# Mutations in an antibody Fv modelled against a HicB family antitoxin

Target, a type II toxin-antitoxin system HicB family antitoxin from Chloroflexota: MIDDILRFSMQRHDSENGTYYVINGLEIPLVTDGETIKKALHNLEEAVAAYCDDNALASSPRLEVSFEVDDSGTLEPLAVKS

Starting Fv: VH: QVQLQESGPGLVKPSETLSLTCTVSGYPSKKREDWNWIRQPFGKGLEWMGYIFYSGITFFNPSLKNRVTISRDTSKNQFSLKLSSVTAADTAVYYCARDNDVTKENYWGQGTTVTVSS VL: DIQMTQSPSSLSASVGDRVTITCRASQDIGNELNWYQQKPGKAPKLLIYYADRLQSGVPSRFSGSGSGTDYTFTISSLQPEDIATYFCQQEFFPHYTFGGGTKLEIK

The predicted pose of the binder on its target:
Amino acid sequence: MIDDILRFSMQRHDSENGTYYVINGLEIPLVTDGETIKKALHNLEEAVAAYCDDNALASSPRLEVSFEVDDSGTLEPLAVKS
Amino acid sequence: QVQLQESGPGLVKPSETLSLTCTVSGYPSKKREDWNWIRQPFGKGLEWMGYIFYSGITFFNPSLKNRVTISRDTSKNQFSLKLSSVTAADTAVYYCARDNDVTKENYWGQGTTVTVSS
Amino acid sequence: DIQMTQSPSSLSASVGDRVTITCRASQDIGNELNWYQQKPGKAPKLLIYYADRLQSGVPSRFSGSGSGTDYTFTISSLQPEDIATYFCQQEFFPHYTFGGGTKLEIK
């Protein structure tokens, strides 16, 4: 576990039912999603809190989310702190 | 019933810091809420200034550069705006607004006018 | 930054007319577009979110459509109480932008 920083990657997906975003942990087995980037990030914050409780980790790691390009375009990287 | 009310000085001198508070009644803060500051010069359009997530993360309008600070005091059910180094161009009606990402509840305060003048 | 180009800036129409207002984003915003109504001296009121979803309590004569960069707001049959300024707003994370507004008047 890298001290105080957890890293994630986000992908945009387009389907017949619309756009959604998936966030995967790079160090930990955590996956969240949402129909908007903001919803996916809110889901990530909740999931990280639960993960930290279940593993007796410090309650406020810094979150770094990297964006991956799909066929639809490029997203900017964003640092998120819980 | 949820209500938002802006408060603060109506007159601010140039080069000083504009400071406003938004007080929320009828509810405690909820997860998935974004708390926004928006301003509107008289007879003109709306300009988003920034928001704060329930978790405390803030995002600001790049055109306001490093002049904006948004903070929240959940114990007082309040959130605040500070805008530094004001000029006459910062004269506007200032609104606070609350959005819920899940329920799509959308509440605005009534607005408070701030005039920047000598 | 995402620029929002809203047109027209003002519009005059008769009661019963179909009214159309457009917004164009400088990039794909994934349908994360809202429409607000603002009456004089009042705060804006959300009418439509996520491009085409009607907010609770909003009359069905209001509608939105579009995707990608091009979005349209429609009033199917203009009523006297619809006199207001209308704004689009993009919510594509992390920075929000409002359109310039459309002032709607009755002929």
């Amino acid at each position: 576990m890298i001290d105080d920083i957890l890293r994630f990657s986000m992908q945009r997906h387009d389907s017949e039912n619309g756009t959604y975003y998936v966030i995967n942990g790079l160090e930990i087995p955590l996956v969240t999603d949402g129909e908007t980037i903001k919803k996916a990030l809110h889901n990530l914050e909740e999931a990280v809190a639960a993960y930290c409780d279940d593993n007796a980790l410090a309650s406020s790691p810094r979150l770094e989310v990297s964006f991956e390009v799909d066929d639809s375009g490029t997203l900017e990287p964003l640092a998120v702190k819980s | 019933q949820v209500q938002l009310q802006e408060s603060g000085p109506g007159l601010v001198k140039p080069s000083e810091t504009l400071s406003l508070t938004c007080t929320v009644s009828g509810y405690p803060s909820k997860k998935r809420e974004d708390w926004n500051w928006i301003r509107q010069p008289f007879g003109k359009g709306l300009e988003w200034m920034g928001y704060i997530f329930y978790s405390g993360i803030t995002f600001f309008n790049p055109s306001l550069k490093n002049r904006v600070t948004i903070s929240r005091d959940t114990s007082k059910n309040q959130f605040s705006l500070k805008l530094s180094s004001v000029t006459a161009a910062d004269t506007a009606v200032y609104y606070c607004a609350r959005d819920n990402d899940v329920t799509k509840e959308n509440y605005w305060g009534q607005g408070t006018t701030v005039t920047v003048s000598s | 930054d995402i620029q929002m180009t809203q047109s027209p800036s003002s519009l005059s129409a008769s009661v019963g007319d179909r009214v159309t207002i457009t917004c164009r984003a400088s990039q794909d915003i994934g349908n994360e577009l809202n429409w607000y109504q603002q009456k004089p001296g009042k705060a804006p009121k959300l009418l439509i979110y996520y491009a085409d979803r009607l907010q609770s309590g909003v009359p069905s004569r209001f509608s939105g459509s579009g995707s990608g960069t091009d979005y349209t707001f429609t009033i199917s049959s203009l009523q006297p109480e619809d006199i207001a300024t209308y704004f689009c707003q993009q919510e594509f994370f992390p920075h929000y932008t409002f359109g310039g507004g459309t002032k709607l008047e009755i002929k």

Numbering is sequential along each chain; H: and L: mark the binder's heavy and light chains, and target residues are unprefixed. All structures and effects are computed, not measured.

The site centres on the helix spanning I37 to E46. CDR-H1 forms salt bridges from H:R32 to E46 and from H:D34 to K38, CDR-H2 rests H:F53 against K38 and H42, and CDR-L3 covers I37. Each candidate is compared with the reference, the best design so far.

## Candidate 1

Predicted engagement of the target by the H:D34K, H:I57L, L:Y50F, L:Y96K variant wanes. No reliable pose emerges. Lysines replace K38's salt-bridge partner H:D34 and its hydrogen-bond partner L:Y96, so charge repulsion is plausible.

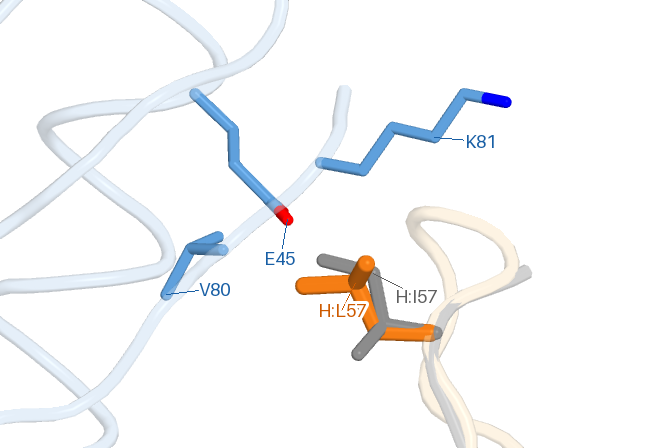
H:I57L near E45, V80 and K81, overlaid on the reference pose, with the old side chain gray, the new orange and target residues blue. Dashes in these pictures mark polar contacts in a single prediction; some don't hold up in repeat predictions, and the text doesn't count them.

## Candidate 2

Together, H:F53V, H:I57V and L:F92H produce a predicted loss in binding. The original side chains cover K38 and H42, V80, and I37, respectively. Smaller or more polar replacements may bury less surface, but the pose is unresolved.

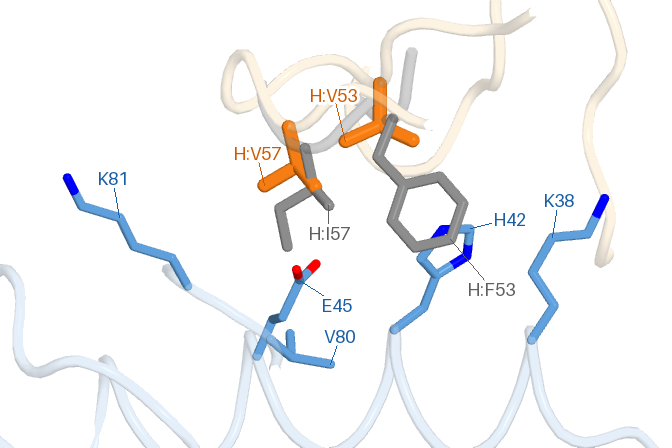
H:I57V and H:F53V overlaid on the reference pose near K38, H42 and V80.

## Candidate 3

When H:F53H, L:D28S and L:R53F are introduced, modelled binding is weakened. L:D28 only grazes R12 and L:R53 has no stable contact, which casts suspicion on the more polar ring at H:53. No dependable structure confirms this.

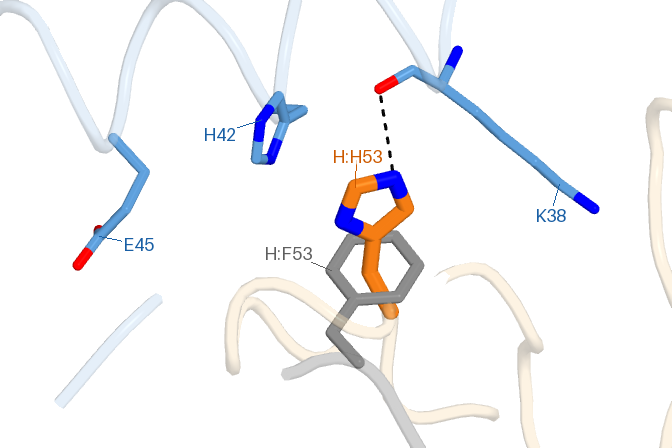
H:F53H beside K38, H42 and E45.

## Candidate 4

Where H:F53D, L:E32F and L:F93L are made, predicted affinity slips. Placement is uncertain. The aspartate might repel E45, while the light-chain mutations alter residues lying against T36, I37 and L78.

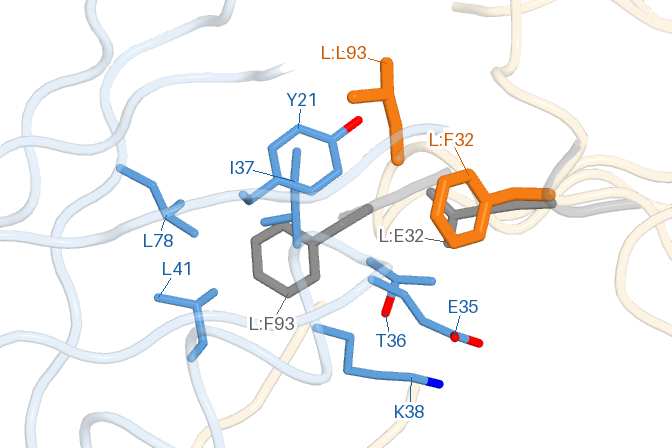
L:F93L and L:E32F overlaid on the reference pose near T36, I37 and L78.

## Candidate 5

Computed engagement by the H:D101Q, L:E32T, L:F93H variant declines. CDR-H3 loses an acid beside K39, and L:F93's nonpolar contact with I37 and L78 may suffer. Without a trustworthy pose, the cause stays open.

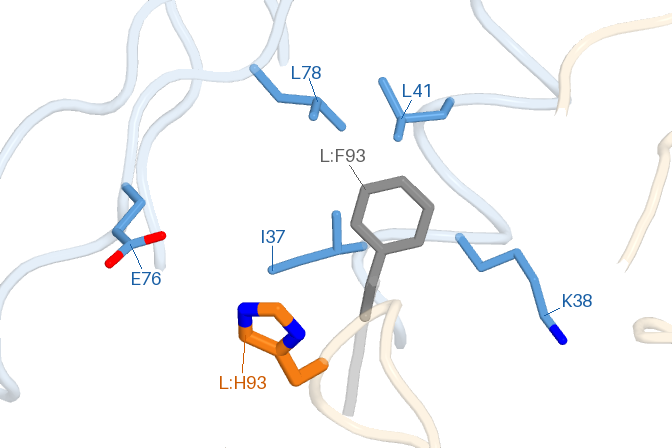
L:F93H overlaid on the reference pose near I37 and L78.

## Candidate 6

Introduced into the reference, H:F53Y, H:D101Y and L:E32V produce a predicted loss in binding. Both tyrosines add bulk beside H42 and could crowd the helix, though the complex cannot be modelled reliably.

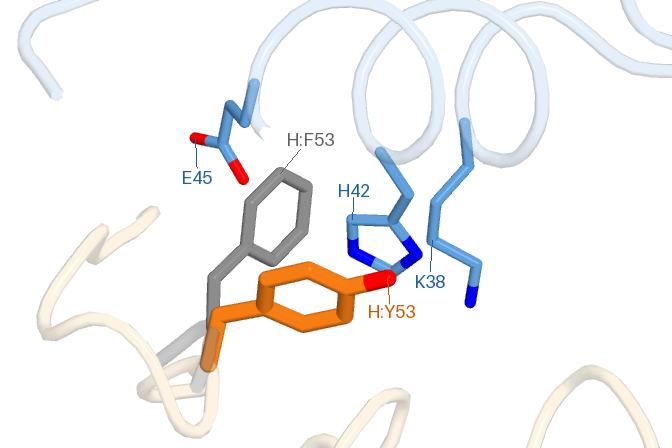
H:F53Y overlaid on the reference pose near K38, H42 and E45.

## Candidate 7

When H:F53Y and L:R53K are introduced, predicted binding is weakened. The pose is again undefined. Since L:R53 makes no lasting contact, the added hydroxyl at H:53, against the helix, is the likelier cause.

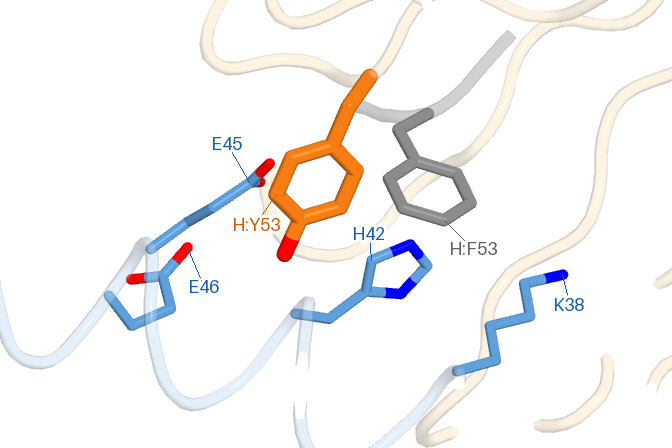
H:F53Y beside K38, H42, E45 and E46.

## Candidate 8

Where H:R32D, H:F53Q and L:R53K are made, predicted affinity is roughly preserved. H:D32 gives up the arginine's contacts with H42, N43 and E46, and H:Q53 only brushes K38 and E45. The Fv shifts, perhaps compensating through new hydrogen bonds from H:T58 and L:H95 to the backbones of V80 and L78. The starting design remains the reference.

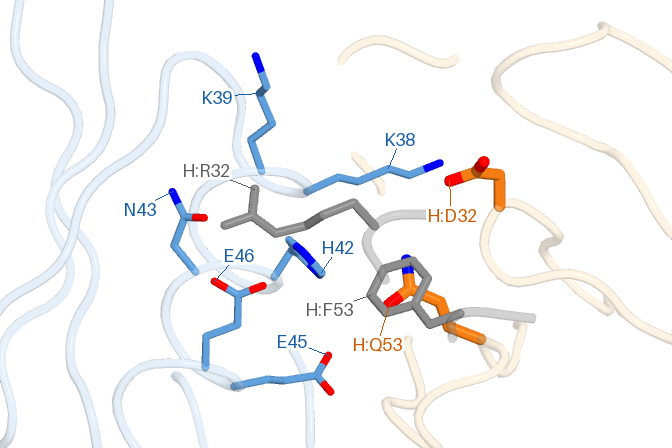
H:F53Q and H:R32D near K38, H42, N43 and E46.

## Candidate 9

Predicted engagement by the H:D34A, L:F93S, L:P94I variant intensifies greatly. In a shifted pose, H:A34 forfeits the K38 salt bridge and L:S93 keeps only glancing contacts. However, L:I94 nestles against I37, F67 and L75, where proline made no stable contact, and forms a backbone hydrogen bond with G73.

Isoleucine offers a branched nonpolar side chain and the backbone NH that proline lacks, which may explain the gain, although its effect is not isolated. All three mutations enter the reference.

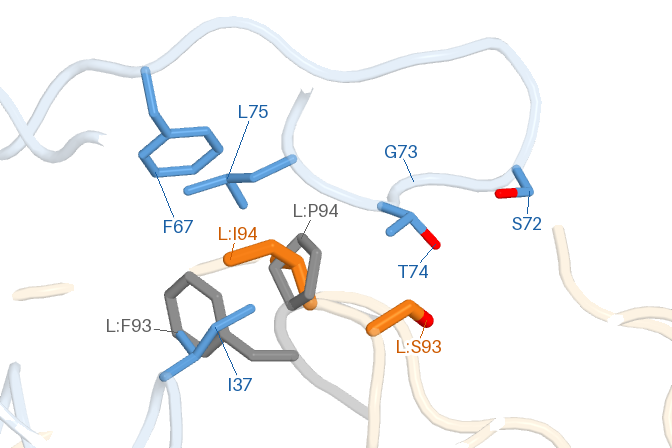
L:P94I and L:F93S near I37, F67, G73 and L75, with the old binder overlaid on the new pose.

## Candidate 10

H:F53N with L:E91L produces a large predicted loss in binding. In the reference, H:F53 spans K38, L41, H42 and E45, while L:E91 forms a salt bridge with K38. No credible pose remains; losing that acid may be especially costly with H:D34 already gone.

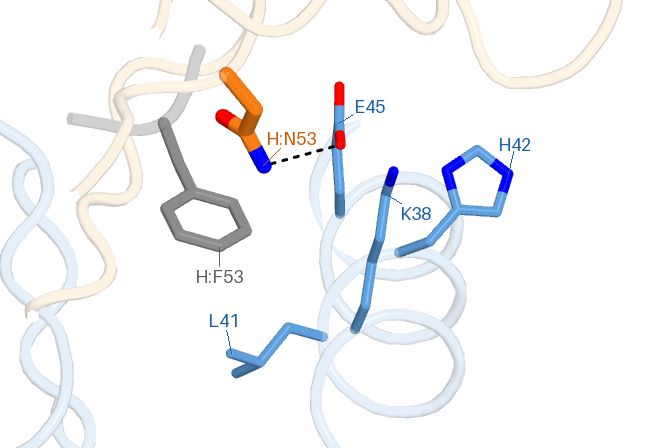
H:F53N beside K38, L41, H42 and E45.

## Candidate 11

When H:R32K, H:A34Y, H:F53V and L:S93F are introduced, modelled binding is left essentially unchanged. H:K32 loses the bonds to N43 and E46, and H:V53 largely withdraws from the helix. As the pose moves, H:Y34 meets K38 and H42, L:F93 reaches F67, T74 and L75, and H:D101 pairs with K38. Gains apparently offset losses, and the reference stands.

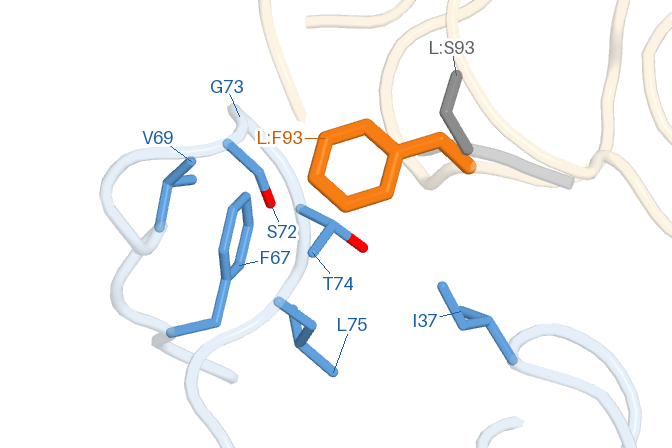
L:S93F near F67, T74 and L75.

## Candidate 12

Where H:R32K and H:F59W are made, predicted affinity falls sharply. The pose is unresolved. Lysine may not reproduce arginine's bonds to both N43 and E46, and tryptophan may be too bulky where H:F59 meets F67. Candidate 11 tolerates H:R32K, so that mutation need not be the cause.

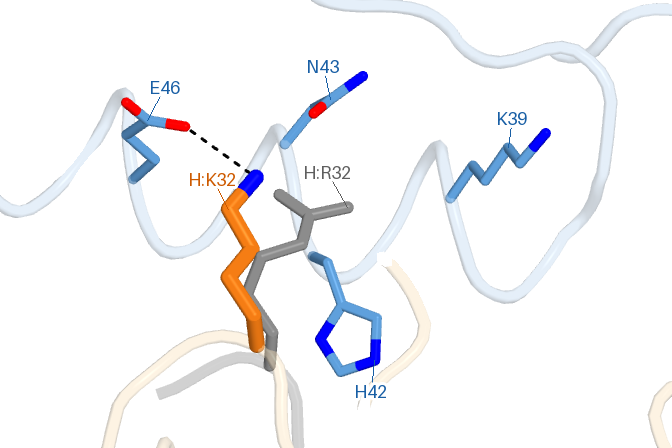
H:R32K near H42, N43 and E46.

## Candidate 13

Computed engagement by the H:Y54G, H:I57V variant wanes. The backbone hydrogen bond from H:54 to E45 disappears, and the shorter H:V57 keeps L63 but no longer reaches V65. Either loss could loosen CDR-H2.

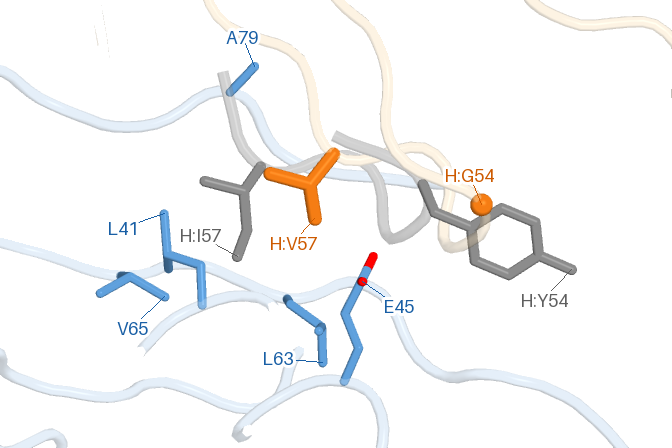
H:I57V and H:Y54G near E45, L63 and V65.

## Candidate 14

Introduced into the reference, H:S55G and H:I57L produce a predicted gain in binding. The serine's side-chain hydrogen bond to E45 is lost, but the backbones of H:G55, H:G56 and H:L57 all bond to that residue. H:G55 also bonds to K81, and H:T58 pairs backbone to backbone with V80. The leucine trades V65 for E45, A79 and V80 while keeping L63.

Glycine's flexibility plausibly lets the loop wrap around the carboxylate. Both mutations are carried forward.

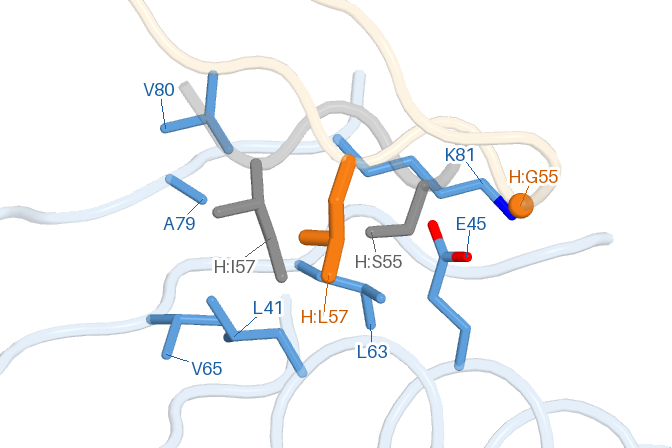
H:I57L and H:S55G near E45, L63, V80 and K81.

## Candidate 15

When L:E32H and L:F92E are introduced, predicted binding is weakened. The histidine touches T36 as the glutamate did, while L:E92 exchanges faint contacts with Y21 and I37 for a faint one with T36. An unpartnered carboxylate may be unfavorable, but these small differences do not clearly explain the loss.

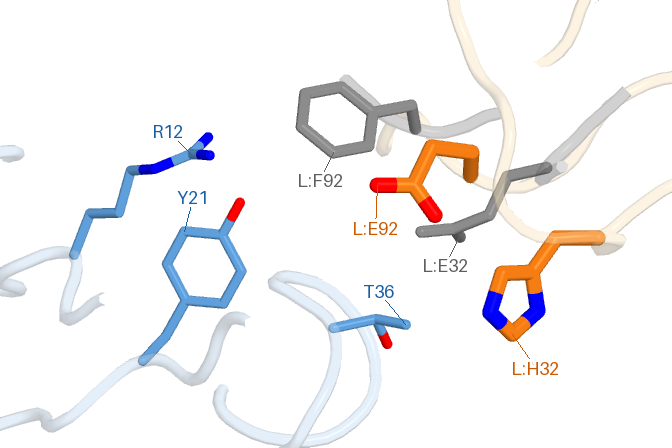
L:E32H and L:F92E near R12, Y21 and T36.

## Candidate 16

Where H:F53L, H:F59V, L:E32H and L:F92E are made, predicted affinity climbs. H:L53 adds K38 to the phenylalanine's contacts with L41, H42 and E45, and H:V59 keeps A79 while releasing L41. L:H32 now reaches E35, and L:E92 hydrogen-bonds to Y21. H:Y51 also meets K38, although H:D101 loses its salt bridge there.

The light-chain pair alone is unfavorable in candidate 15, so the heavy-chain pair makes the difference, perhaps because smaller side chains let the Fv settle more closely. All four are retained.

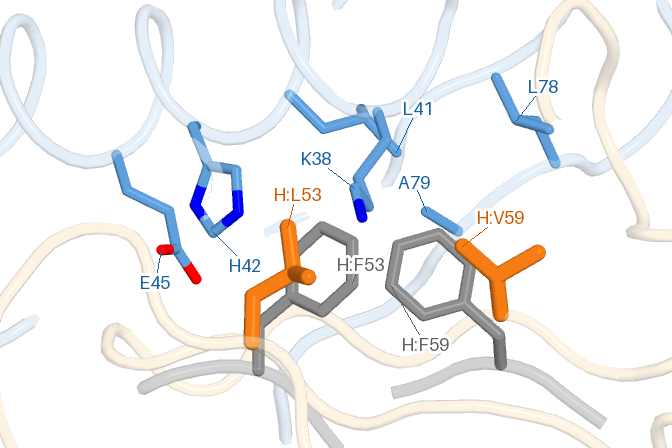
H:F53L and H:F59V near K38, L41, H42, E45 and A79.

## Candidate 17

Predicted engagement by the H:R32L, H:L53Y variant drops steeply. No reliable pose is found. Leucine cannot supply the arginine's hydrogen bond to N43 or salt bridge to E46, and tyrosine may crowd the helix, as every candidate carrying it at H:53 fares worse.

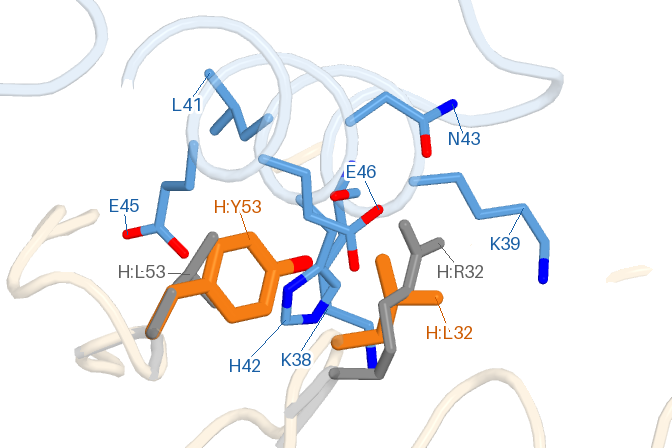
H:L53Y and H:R32L overlaid on the reference pose near H42, N43, E45 and E46.

## Final design and target preferences

Candidate 16 is the best overall, with a confidently modelled interface and predicted binding far better than at the start. It carries H:D34A, H:F53L, H:S55G, H:I57L, H:F59V, L:E32H, L:F92E, L:F93S and L:P94I.

Final sequence: VH: QVQLQESGPGLVKPSETLSLTCTVSGYPSKKREAWNWIRQPFGKGLEWMGYILYGGLTVFNPSLKNRVTISRDTSKNQFSLKLSSVTAADTAVYYCARDNDVTKENYWGQGTTVTVSS VL: DIQMTQSPSSLSASVGDRVTITCRASQDIGNHLNWYQQKPGKAPKLLIYYADRLQSGVPSRFSGSGSGTDYTFTISSLQPEDIATYFCQQEESIHYTFGGGTKLEIK

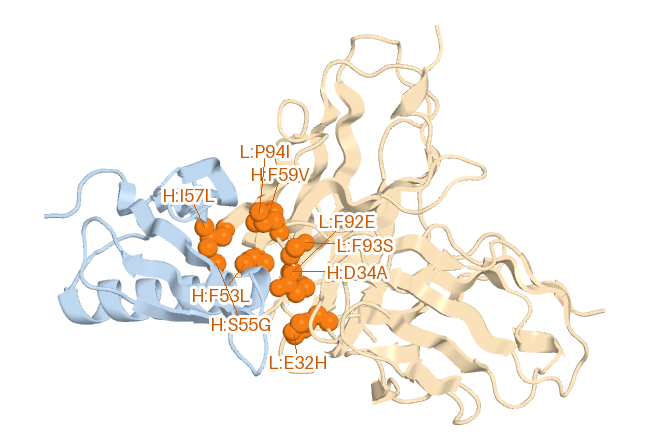
The final complex, with the target pale blue, the binder pale orange and side chains that differ from the start as orange spheres.

The predictions favor acids facing the helix's lysines: H:D99 and L:E91 at K38, supported by a hydrogen bond from L:Y96, and H:D101 at K39. Arginine at H:32 serves H42, N43 and E46, though shifted poses can do without it. A glycine-containing turn at H:55 to H:57 presents its backbone to E45, while H:T58 pairs with V80.

Aliphatic side chains suit the nonpolar surfaces: leucine at H:53 against the helix, leucine at H:57 against L41, L63 and V80, valine at H:59 against A79, and isoleucine at L:94 against I37 and L78. L:H32 and L:E92 are favored only alongside the H:53 and H:59 mutations.

The predictions argue against added positive charge near K38, removal of L:E91, tyrosine at H:53, valine at H:57 and tryptophan at H:59. Because mutations are always tested in groups, these single-position preferences remain inferences.